Designing a minibinder against a Marinobacter peroxiredoxin

The target is a peroxiredoxin from Marinobacter, or possibly one domain of it. Peroxiredoxins are enzymes that reduce peroxides.

Target sequence: MMRKAIGENVSLAGLININDQPVSIPQDGKYTHLQFRRFAGCPVCNLHLQSFFRREDELKANNVHEVIVFHASKRSMLESVIDVPFDLIADPSRTLYKNFGVESSWKALFSCDVVKKAIKGIRKFGVKPPQSLEAELGLPADFLLDETGNILAVNYGTHADDQWSVDDVLGLLPARKSL

Starting binder, 63 residues: SRKEMLKPIRYALERFIARVEHYIMNRGDDDDDDDDDEELILLVRKYFFARPILFIVNELLNQ

Predicted starting complex, target first:
Amino acid sequence: MMRKAIGENVSLAGLININDQPVSIPQDGKYTHLQFRRFAGCPVCNLHLQSFFRREDELKANNVHEVIVFHASKRSMLESVIDVPFDLIADPSRTLYKNFGVESSWKALFSCDVVKKAIKGIRKFGVKPPQSLEAELGLPADFLLDETGNILAVNYGTHADDQWSVDDVLGLLPARKSL
Amino acid sequence: SRKEMLKPIRYALERFIARVEHYIMNRGDDDDDDDDDEELILLVRKYFFARPILFIVNELLNQ
Repeated sequence: MMRKAIGENVSLAGLININDQPVSIPQDGKYTHLQFRRFAGCPVCNLHLQSFFRREDELKANNVHEVIVFHASKRSMLESVIDVPFDLIADPSRTLYKNFGVESSWKALFSCDVVKKAIKGIRKFGVKPPQSLEAELGLPADFLLDETGNILAVNYGTHADDQWSVDDVLGLLPARKSL
Repeated sequence: SRKEMLKPIRYALERFIARVEHYIMNRGDDDDDDDDDEELILLVRKYFFARPILFIVNELLNQ
């Protein structure tokens, strides 16, 4: 399992979102924020996803295409992931996770931030159990791609809440040039 | 047998997990500052580790 680095090119054709619509990465004129999240029903993941939904207009205004991969089946995502206007990808076999070097580790659980976020998320969304030990210990990752698929920025999360905020994504975008 | 020893451990883990989830979902918000509740934070941390441990115990019982 090999991690991706800044400057590598990513091209993913033939992805299907949980609504059975085709998804292509990259897209002309758009940055792609490719997110790897944990299992469907993860309260930290749902809380985080809601924060992006609340600010979707800012993401659109900056031409950011949100693509979010879960270690879950399509069915469990439809039942347990909040409804958002982003491309949600089911990857129950972790094929995409392995291709991008996104791992599982007991480190997923080692943060006070994870605990605090989980309390808030459980109260708001409840808990849906994961289906495996690997899903319980999943780590998030974040990639920012330019319109040609080149990696501009990457974060391999070190715990379950080590994931980019909307502010982080927007701050990583190249400065707009006035031409 | 080892299964006889593991079954009580599974039961205890299942009860603990269910109790913590019920407690978190049914807490009152009126008097609560969850960020400062050290006992709640410690309880949730134990809960986090109890869940993957339960998967391990279940794997051992299915052998």

The site includes a largely hydrophobic helical stretch of the target from Trp106 to Arg123, a loop running through Val127 to Ser132, and helical Leu133, Glu136 and Leu137. The binder faces it with two helices joined by an acidic loop.

All structures and outcomes here are computed, not measured, and reflect how a structure prediction model rates the interface. Every mutation is in the binder, and each variant is built from and compared with the current lead, initially the starting binder.

Problem. Loop residue Asp35 grazes target Lys116 and Lys120, while Phe55 in helix 2 lies against target Pro130 through Leu133 and Glu136. What follows from Asp35 to Val with Phe55 to His?

Solution. The variant is predicted to bind better and becomes the current lead. Val35 brushes Lys116, and His55 keeps the old contacts except Pro130. A polar ring may suit this partly polar patch, but either mutation could be responsible.

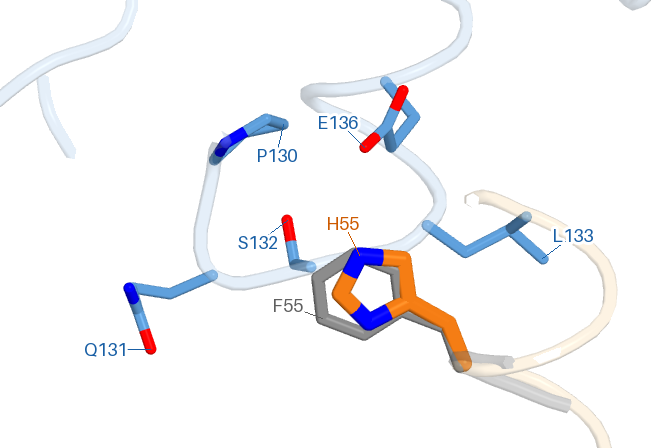
Phe55 to His beside target Pro130 through Leu133 and Glu136, with the old side chain gray, the new one orange and target residues blue. Here and below, any dashes link polar atoms that lie close in one sampled model; the description keeps to bonds found in a majority of the models.

Problem. Arg51 in helix 2 touches target Pro129 and forms a salt bridge with Glu136. What does Arg51 to Gly do?

Solution. Predicted affinity is far lower, and the model cannot place the binder reliably. Glycine removes the charge pair and may also loosen the helix.

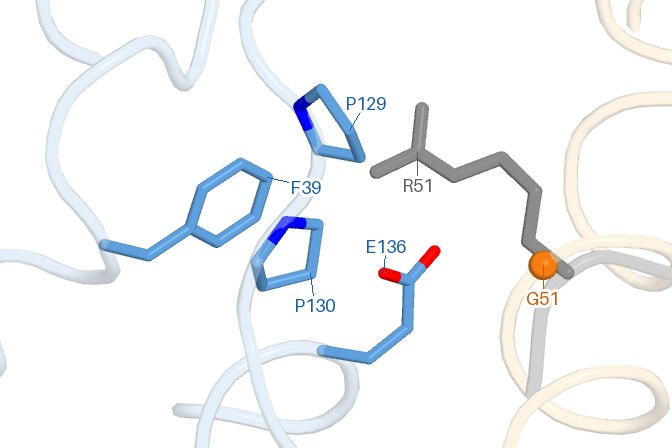
Arg51 to Gly with target Phe39, Pro129, Pro130 and Glu136.

Problem. Leu40 in helix 2 rests against target Ile119. How does Leu40 to Lys fare?

Solution. It is far inferior by the score, with no dependable binding mode. Trading a hydrophobic contact for a charge near a basic target helix may be costly, at least with the rest of the binder unchanged.

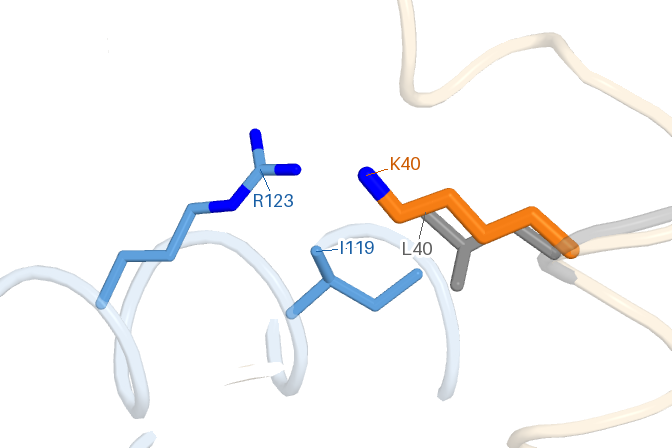
Leu40 to Lys with target Ile119 and Arg123.

Problem. Ile24 in helix 1 contacts target Ile122, and its backbone hydrogen-bonds to Arg123. Does Ile24 to Val matter?

Solution. Predicted affinity is about the same, so the current lead stays. Valine still reaches Ile122, which apparently suffices, although the hydrogen bond is no longer seen.

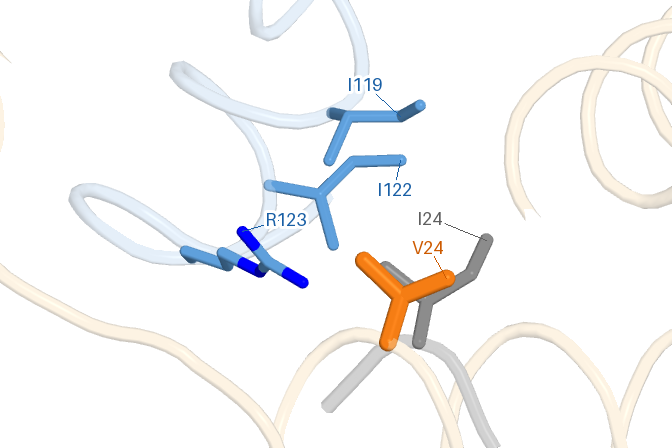
Ile24 to Val with target Ile119, Ile122 and Arg123.

Problem. In helix 2, Phe48 meets target Val115 and Ala118, Arg51 pairs with Glu136, and His55 lies along Gln131 to Leu133. What about Phe48 to Tyr, Arg51 to Gln and His55 to Phe?

Solution. This variant is predicted to bind far worse, and its placement is uncertain. Losing the charge at 51 is a plausible cause, given the glycine result, though the other mutations may contribute.

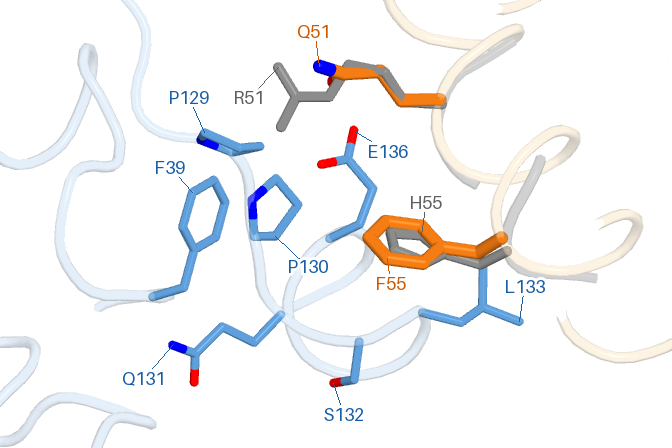
His55 to Phe and Arg51 to Gln with target Phe39, Pro129 through Leu133 and Glu136.

Problem. Met25 in helix 1 skims target Ile122 and Val127. In helix 2, Tyr47 skims Val127 and Pro52 contacts Trp106, Glu136 and Leu137. What comes of Met25 to Phe, Tyr47 to Phe and Pro52 to Ala?

Solution. Predicted affinity is lower. Phe25 settles against target Ile122, Gly126 and Val127, Phe47 still skims Val127, and Ala52 retains only Trp106. Binder Phe48 shifts from Val115 to Leu109. No single cause can be picked out.

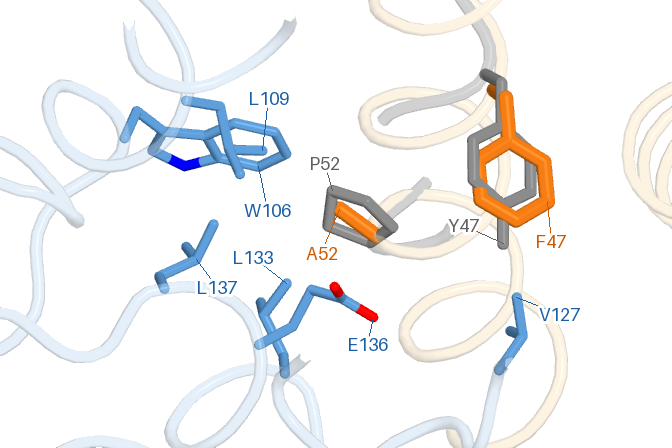
Pro52 to Ala and Tyr47 to Phe with target Trp106, Leu109, Val127, Leu133, Glu136 and Leu137.

Problem. Ile41, Val44 and Phe48 in helix 2 all contact target Val115, and respectively Lys116, Ile119 and Ala118. What is the effect of Ile41 to Met, Val44 to Ile and Phe48 to Ile?

Solution. The score shows little difference, and the current lead is kept. Met41 adds target Cys112, Ile44 keeps the same partners, and Ile48 exchanges Ala118 for Leu109. This nonpolar surface seems to accept several hydrophobic shapes.

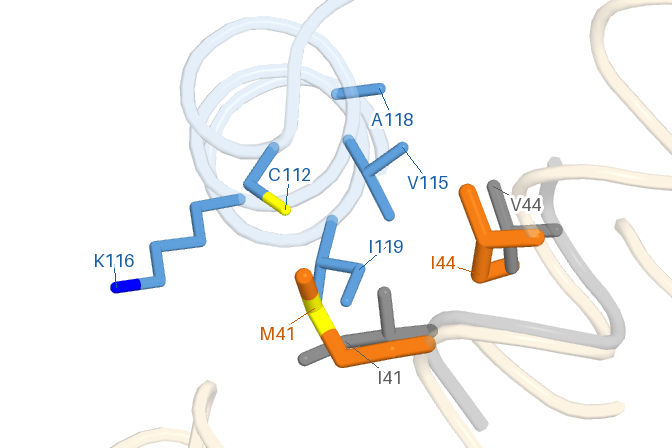
Ile41 to Met and Val44 to Ile with target Cys112, Val115, Lys116, Ala118 and Ile119.

Problem. Met25 lightly touches target Ile122 and Val127, and Leu40 contacts Ile119. What happens with Met25 to Leu and Leu40 to Lys together?

Solution. Predicted binding is essentially unchanged, and the variant is set aside. Leu25 nestles against Ile122, while Lys40 finds no lasting partner. Since Lys40 alone scores far worse, Leu25 may compensate, and the cost of lysine appears to depend on context.

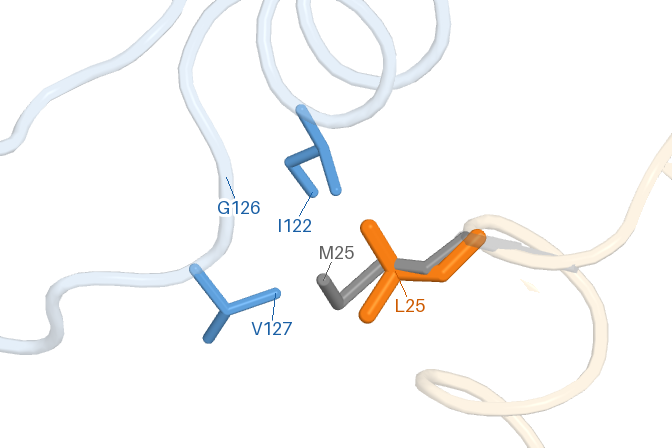
Met25 to Leu with target Ile122, Gly126 and Val127.

Problem. Loop residue Arg27 sits near the similarly charged target Arg123, Leu40 meets Ile119, and His55 meets Gln131 to Leu133 and Glu136. How do Arg27 to Asp, Leu40 to Gln and His55 to Thr perform?

Solution. The combination is far inferior by the score and yields no trustworthy complex. Any relief of repulsion at 27 may be outweighed by poorer packing at 40 and 55.

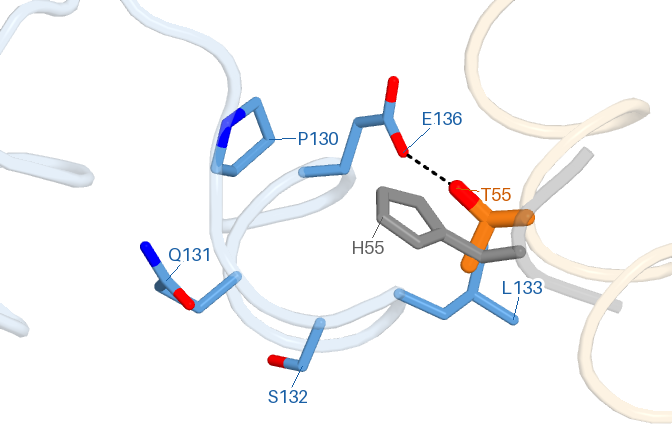
His55 to Thr with target Pro130 through Leu133 and Glu136.

Problem. Val35 brushes target Lys116, and Val44 contacts Val115 and Ile119. What results from Val35 to Gln with Val44 to Ile?

Solution. The variant is predicted to bind worse. Gln35 has no consistent target partner, and Ile44 keeps both contacts. These small differences do not clearly explain the decline.

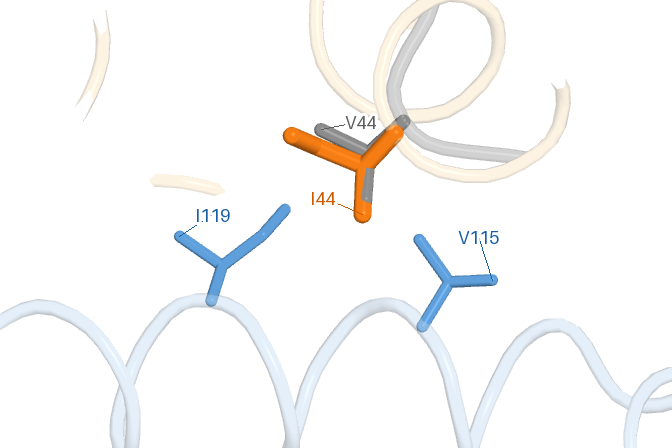
Val44 to Ile with target Val115 and Ile119.

Problem. Glu21 in helix 1 leans on target Val127, Ile41 on Val115 and Lys116, and Val44 on Val115 and Ile119. What do Glu21 to Asp, Ile41 to Glu and Val44 to Ile bring?

Solution. Predicted affinity is much lower, with the binder's position unresolved. A carboxylate against Val115 may be unfavorable despite nearby Lys116, and the shorter Asp21 may miss Val127, but neither is tested alone.

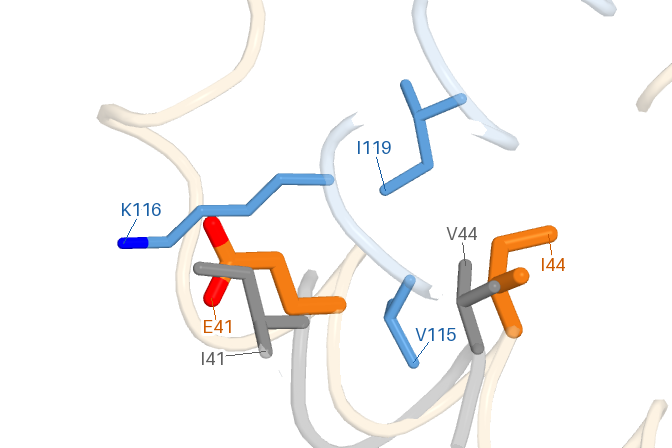
Ile41 to Glu and Val44 to Ile with target Val115, Lys116 and Ile119.

Problem. His55 contacts target Gln131, Ser132, Leu133 and Glu136. How does His55 to Lys compare?

Solution. The two are roughly level by the score, so histidine stays. Lys55 retains only Gln131 and Ser132, suggesting that a ring is not essential here.

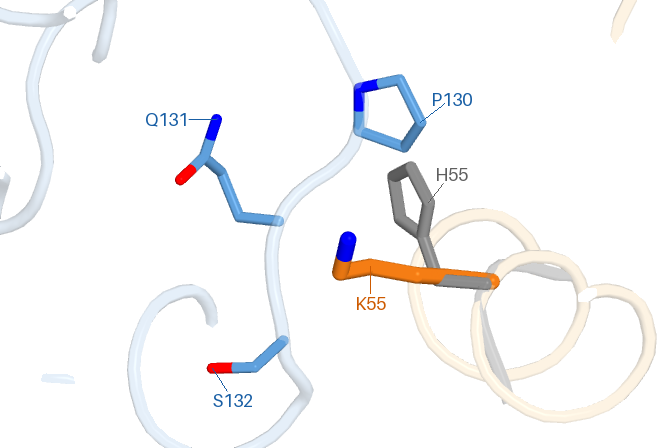
His55 to Lys with target Pro130, Gln131 and Ser132, the old binder overlaid on the new pose.

Problem. Met25 grazes target Ile122 and Val127, while Val44 sits against Val115 and Ile119. What follows from Met25 to Arg and Val44 to Ala?

Solution. Predicted affinity is higher, making this the current lead. Arg25 lightly touches target Ile122, Gly126 and Val127, and Ala44 keeps Ile119. Binder Ile24 gains Ile119, while positions 41, 44 and 48 lose Val115. A smaller residue at 44 may let the binder reseat, though Arg25 could equally account for the gain.

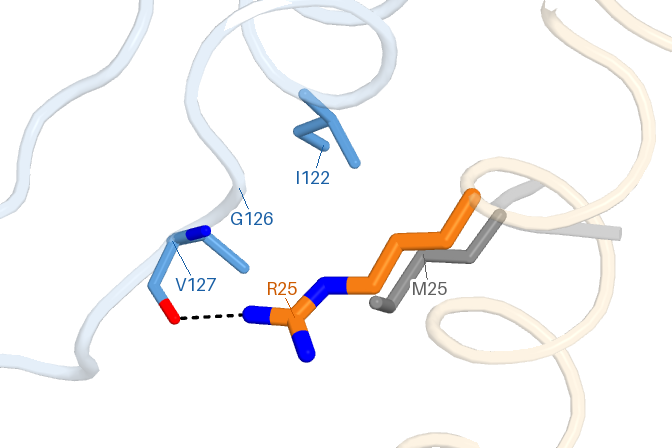
Met25 to Arg with target Ile122, Gly126 and Val127.

Problem. Pro52 contacts target Trp106, Glu136 and Leu137. What does Pro52 to Ala do by itself?

Solution. The variant is predicted to bind better and takes over as the current lead. Ala52 touches only Trp106, and binder Ile41 regains Val115. Alanine restores a backbone hydrogen-bond donor and probably steadies helix 2. Its earlier poor showing may reflect the accompanying mutations or the different background.

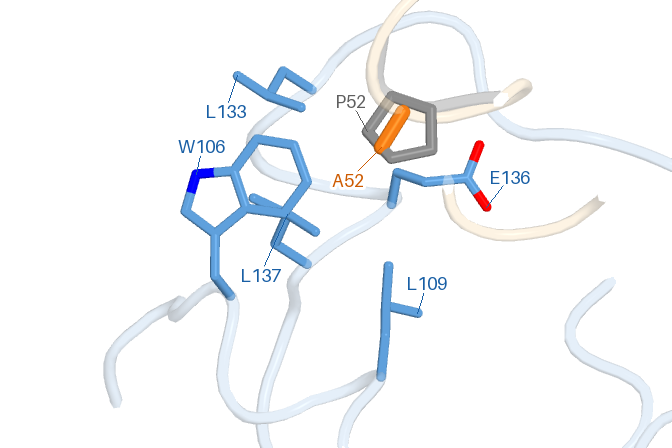
Pro52 to Ala with target Trp106, Leu109, Leu133, Glu136 and Leu137.

Problem. Loop residue Asp32 just reaches target Lys120, and Ala44 rests on Ile119. What about Asp32 to Asn with Ala44 to Lys?

Solution. By the score it is far inferior, and no convincing complex emerges. Lysine probably brings an unwelcome charge to a hydrophobic spot flanked by target lysines, while Asn32 gives up a complementary charge.

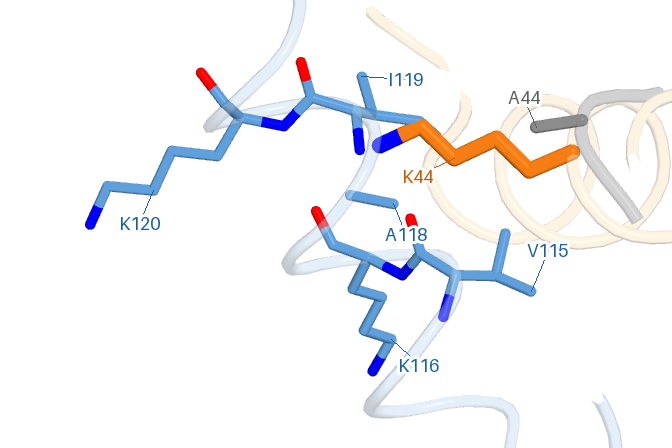
Ala44 to Lys with target Val115, Lys116 and Ala118 through Lys120, the variant overlaid on the earlier design's pose.

Problem. In helix 2, Glu38 has no regular target contact, Phe48 meets target Ala118 and Ile122, and Phe49 meets Trp106, Leu109 and Phe110. How do Glu38 to Pro, Phe48 to Leu and Phe49 to Met fare?

Solution. Predicted affinity rises, and this becomes the current lead. Pro38 stays clear of the target, Leu48 contacts Val115 and Ala118, and Met49 keeps only Trp106. Binder Arg25 now presses on Ile122, and Asp32 on Lys120. Flexible side chains may fit more easily than the rings, and proline can suit a helix's start, but their contributions cannot be separated.

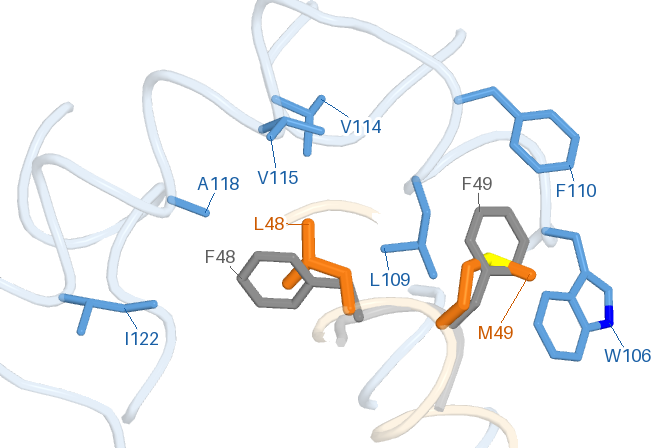
Phe48 to Leu and Phe49 to Met with target Trp106, Leu109, Phe110, Val114, Val115, Ala118 and Ile122.

Problem. Ala44 touches target Ile119, Arg51 pairs with Glu136, and Ile56 in helix 2 contacts Trp106 and Leu133. What comes of Ala44 to Gly, Arg51 to His and Ile56 to Ser?

Solution. The variant is predicted to bind far worse, without a credible docking position. Once more the salt bridge is probably lost, while glycine and serine also remove hydrophobic surface.

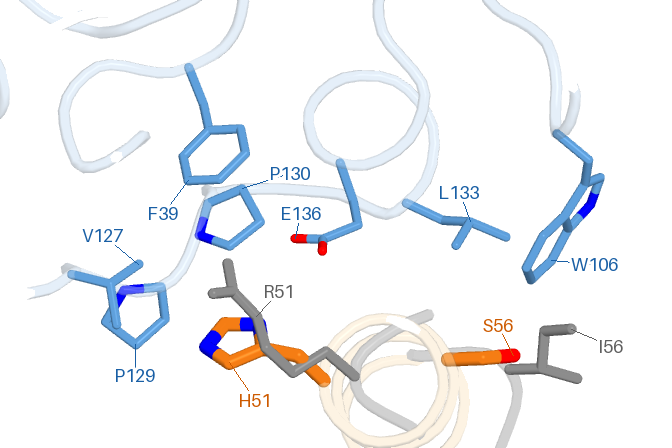
Arg51 to His and Ile56 to Ser with target Phe39, Trp106, Val127, Pro129, Pro130, Leu133 and Glu136.

Problem. In the loop, Val35 now contacts target Ile119 and Lys120, and Asp36 forms a salt bridge with Lys116. Arg45 in helix 2 touches Val115. What happens with Val35 to Asn, Asp36 to Pro and Arg45 to Ala?

Solution. Predicted affinity hardly moves, and the current lead stands. Asn35 brushes Lys116, Pro36 lies against Lys116 and Ile119, and Ala45 keeps Val115. Binder Asp33 pairs with target Arg123 and Asp34 with Lys120, suggesting that the loop can swap charge partners.

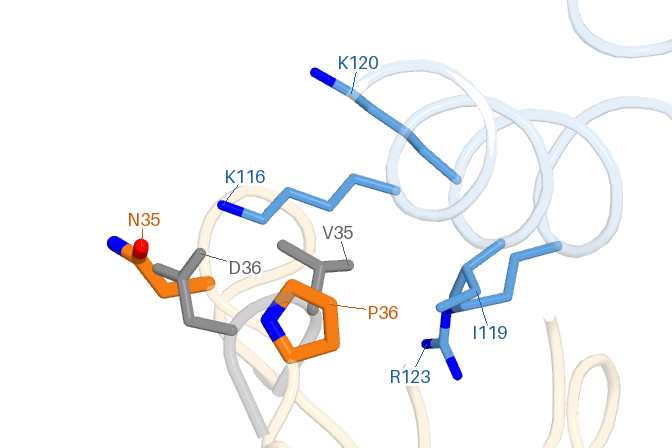
Val35 to Asn and Asp36 to Pro with target Lys116, Ile119, Lys120 and Arg123.

The best design overall carries Met25 to Arg, Asp35 to Val, Glu38 to Pro, Val44 to Ala, Phe48 to Leu, Phe49 to Met, Pro52 to Ala and Phe55 to His. It is predicted to bind far better than the starting binder, and its interface is modelled with confidence.

Final sequence: SRKEMLKPIRYALERFIARVEHYIRNRGDDDDDDVDDPELILLARKYLMARAILHIVNELLNQ

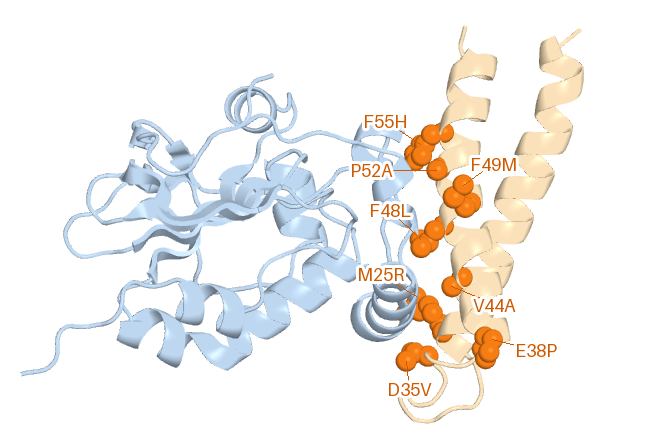
The final complex, with the target pale blue, the binder pale orange and side chains that differ from the start as orange spheres.

The predictions favor a hydrophobic binder face with charged partners at its edges. Binder positions 24, 40, 41, 44 and 48 cover target Val115, Ala118, Ile119 and Ile122, and do well with aliphatic side chains, for which alanine suffices at 44. Met49, Ala52 and Ile56 cover target Trp106, with alanine preferred to proline at 52 in the later lead.

At the edges, the predictions favor Arg51 opposite target Glu136, histidine or lysine at 55 beside Gln131 and Ser132, and an acidic loop facing Lys116, Lys120 and Arg123. They argue against replacing Arg51, since every variant that does so scores far worse. Charges at 40, 41 or 44 also look risky, although Lys40 is tolerated alongside Leu25 and the other two are tested only in combinations.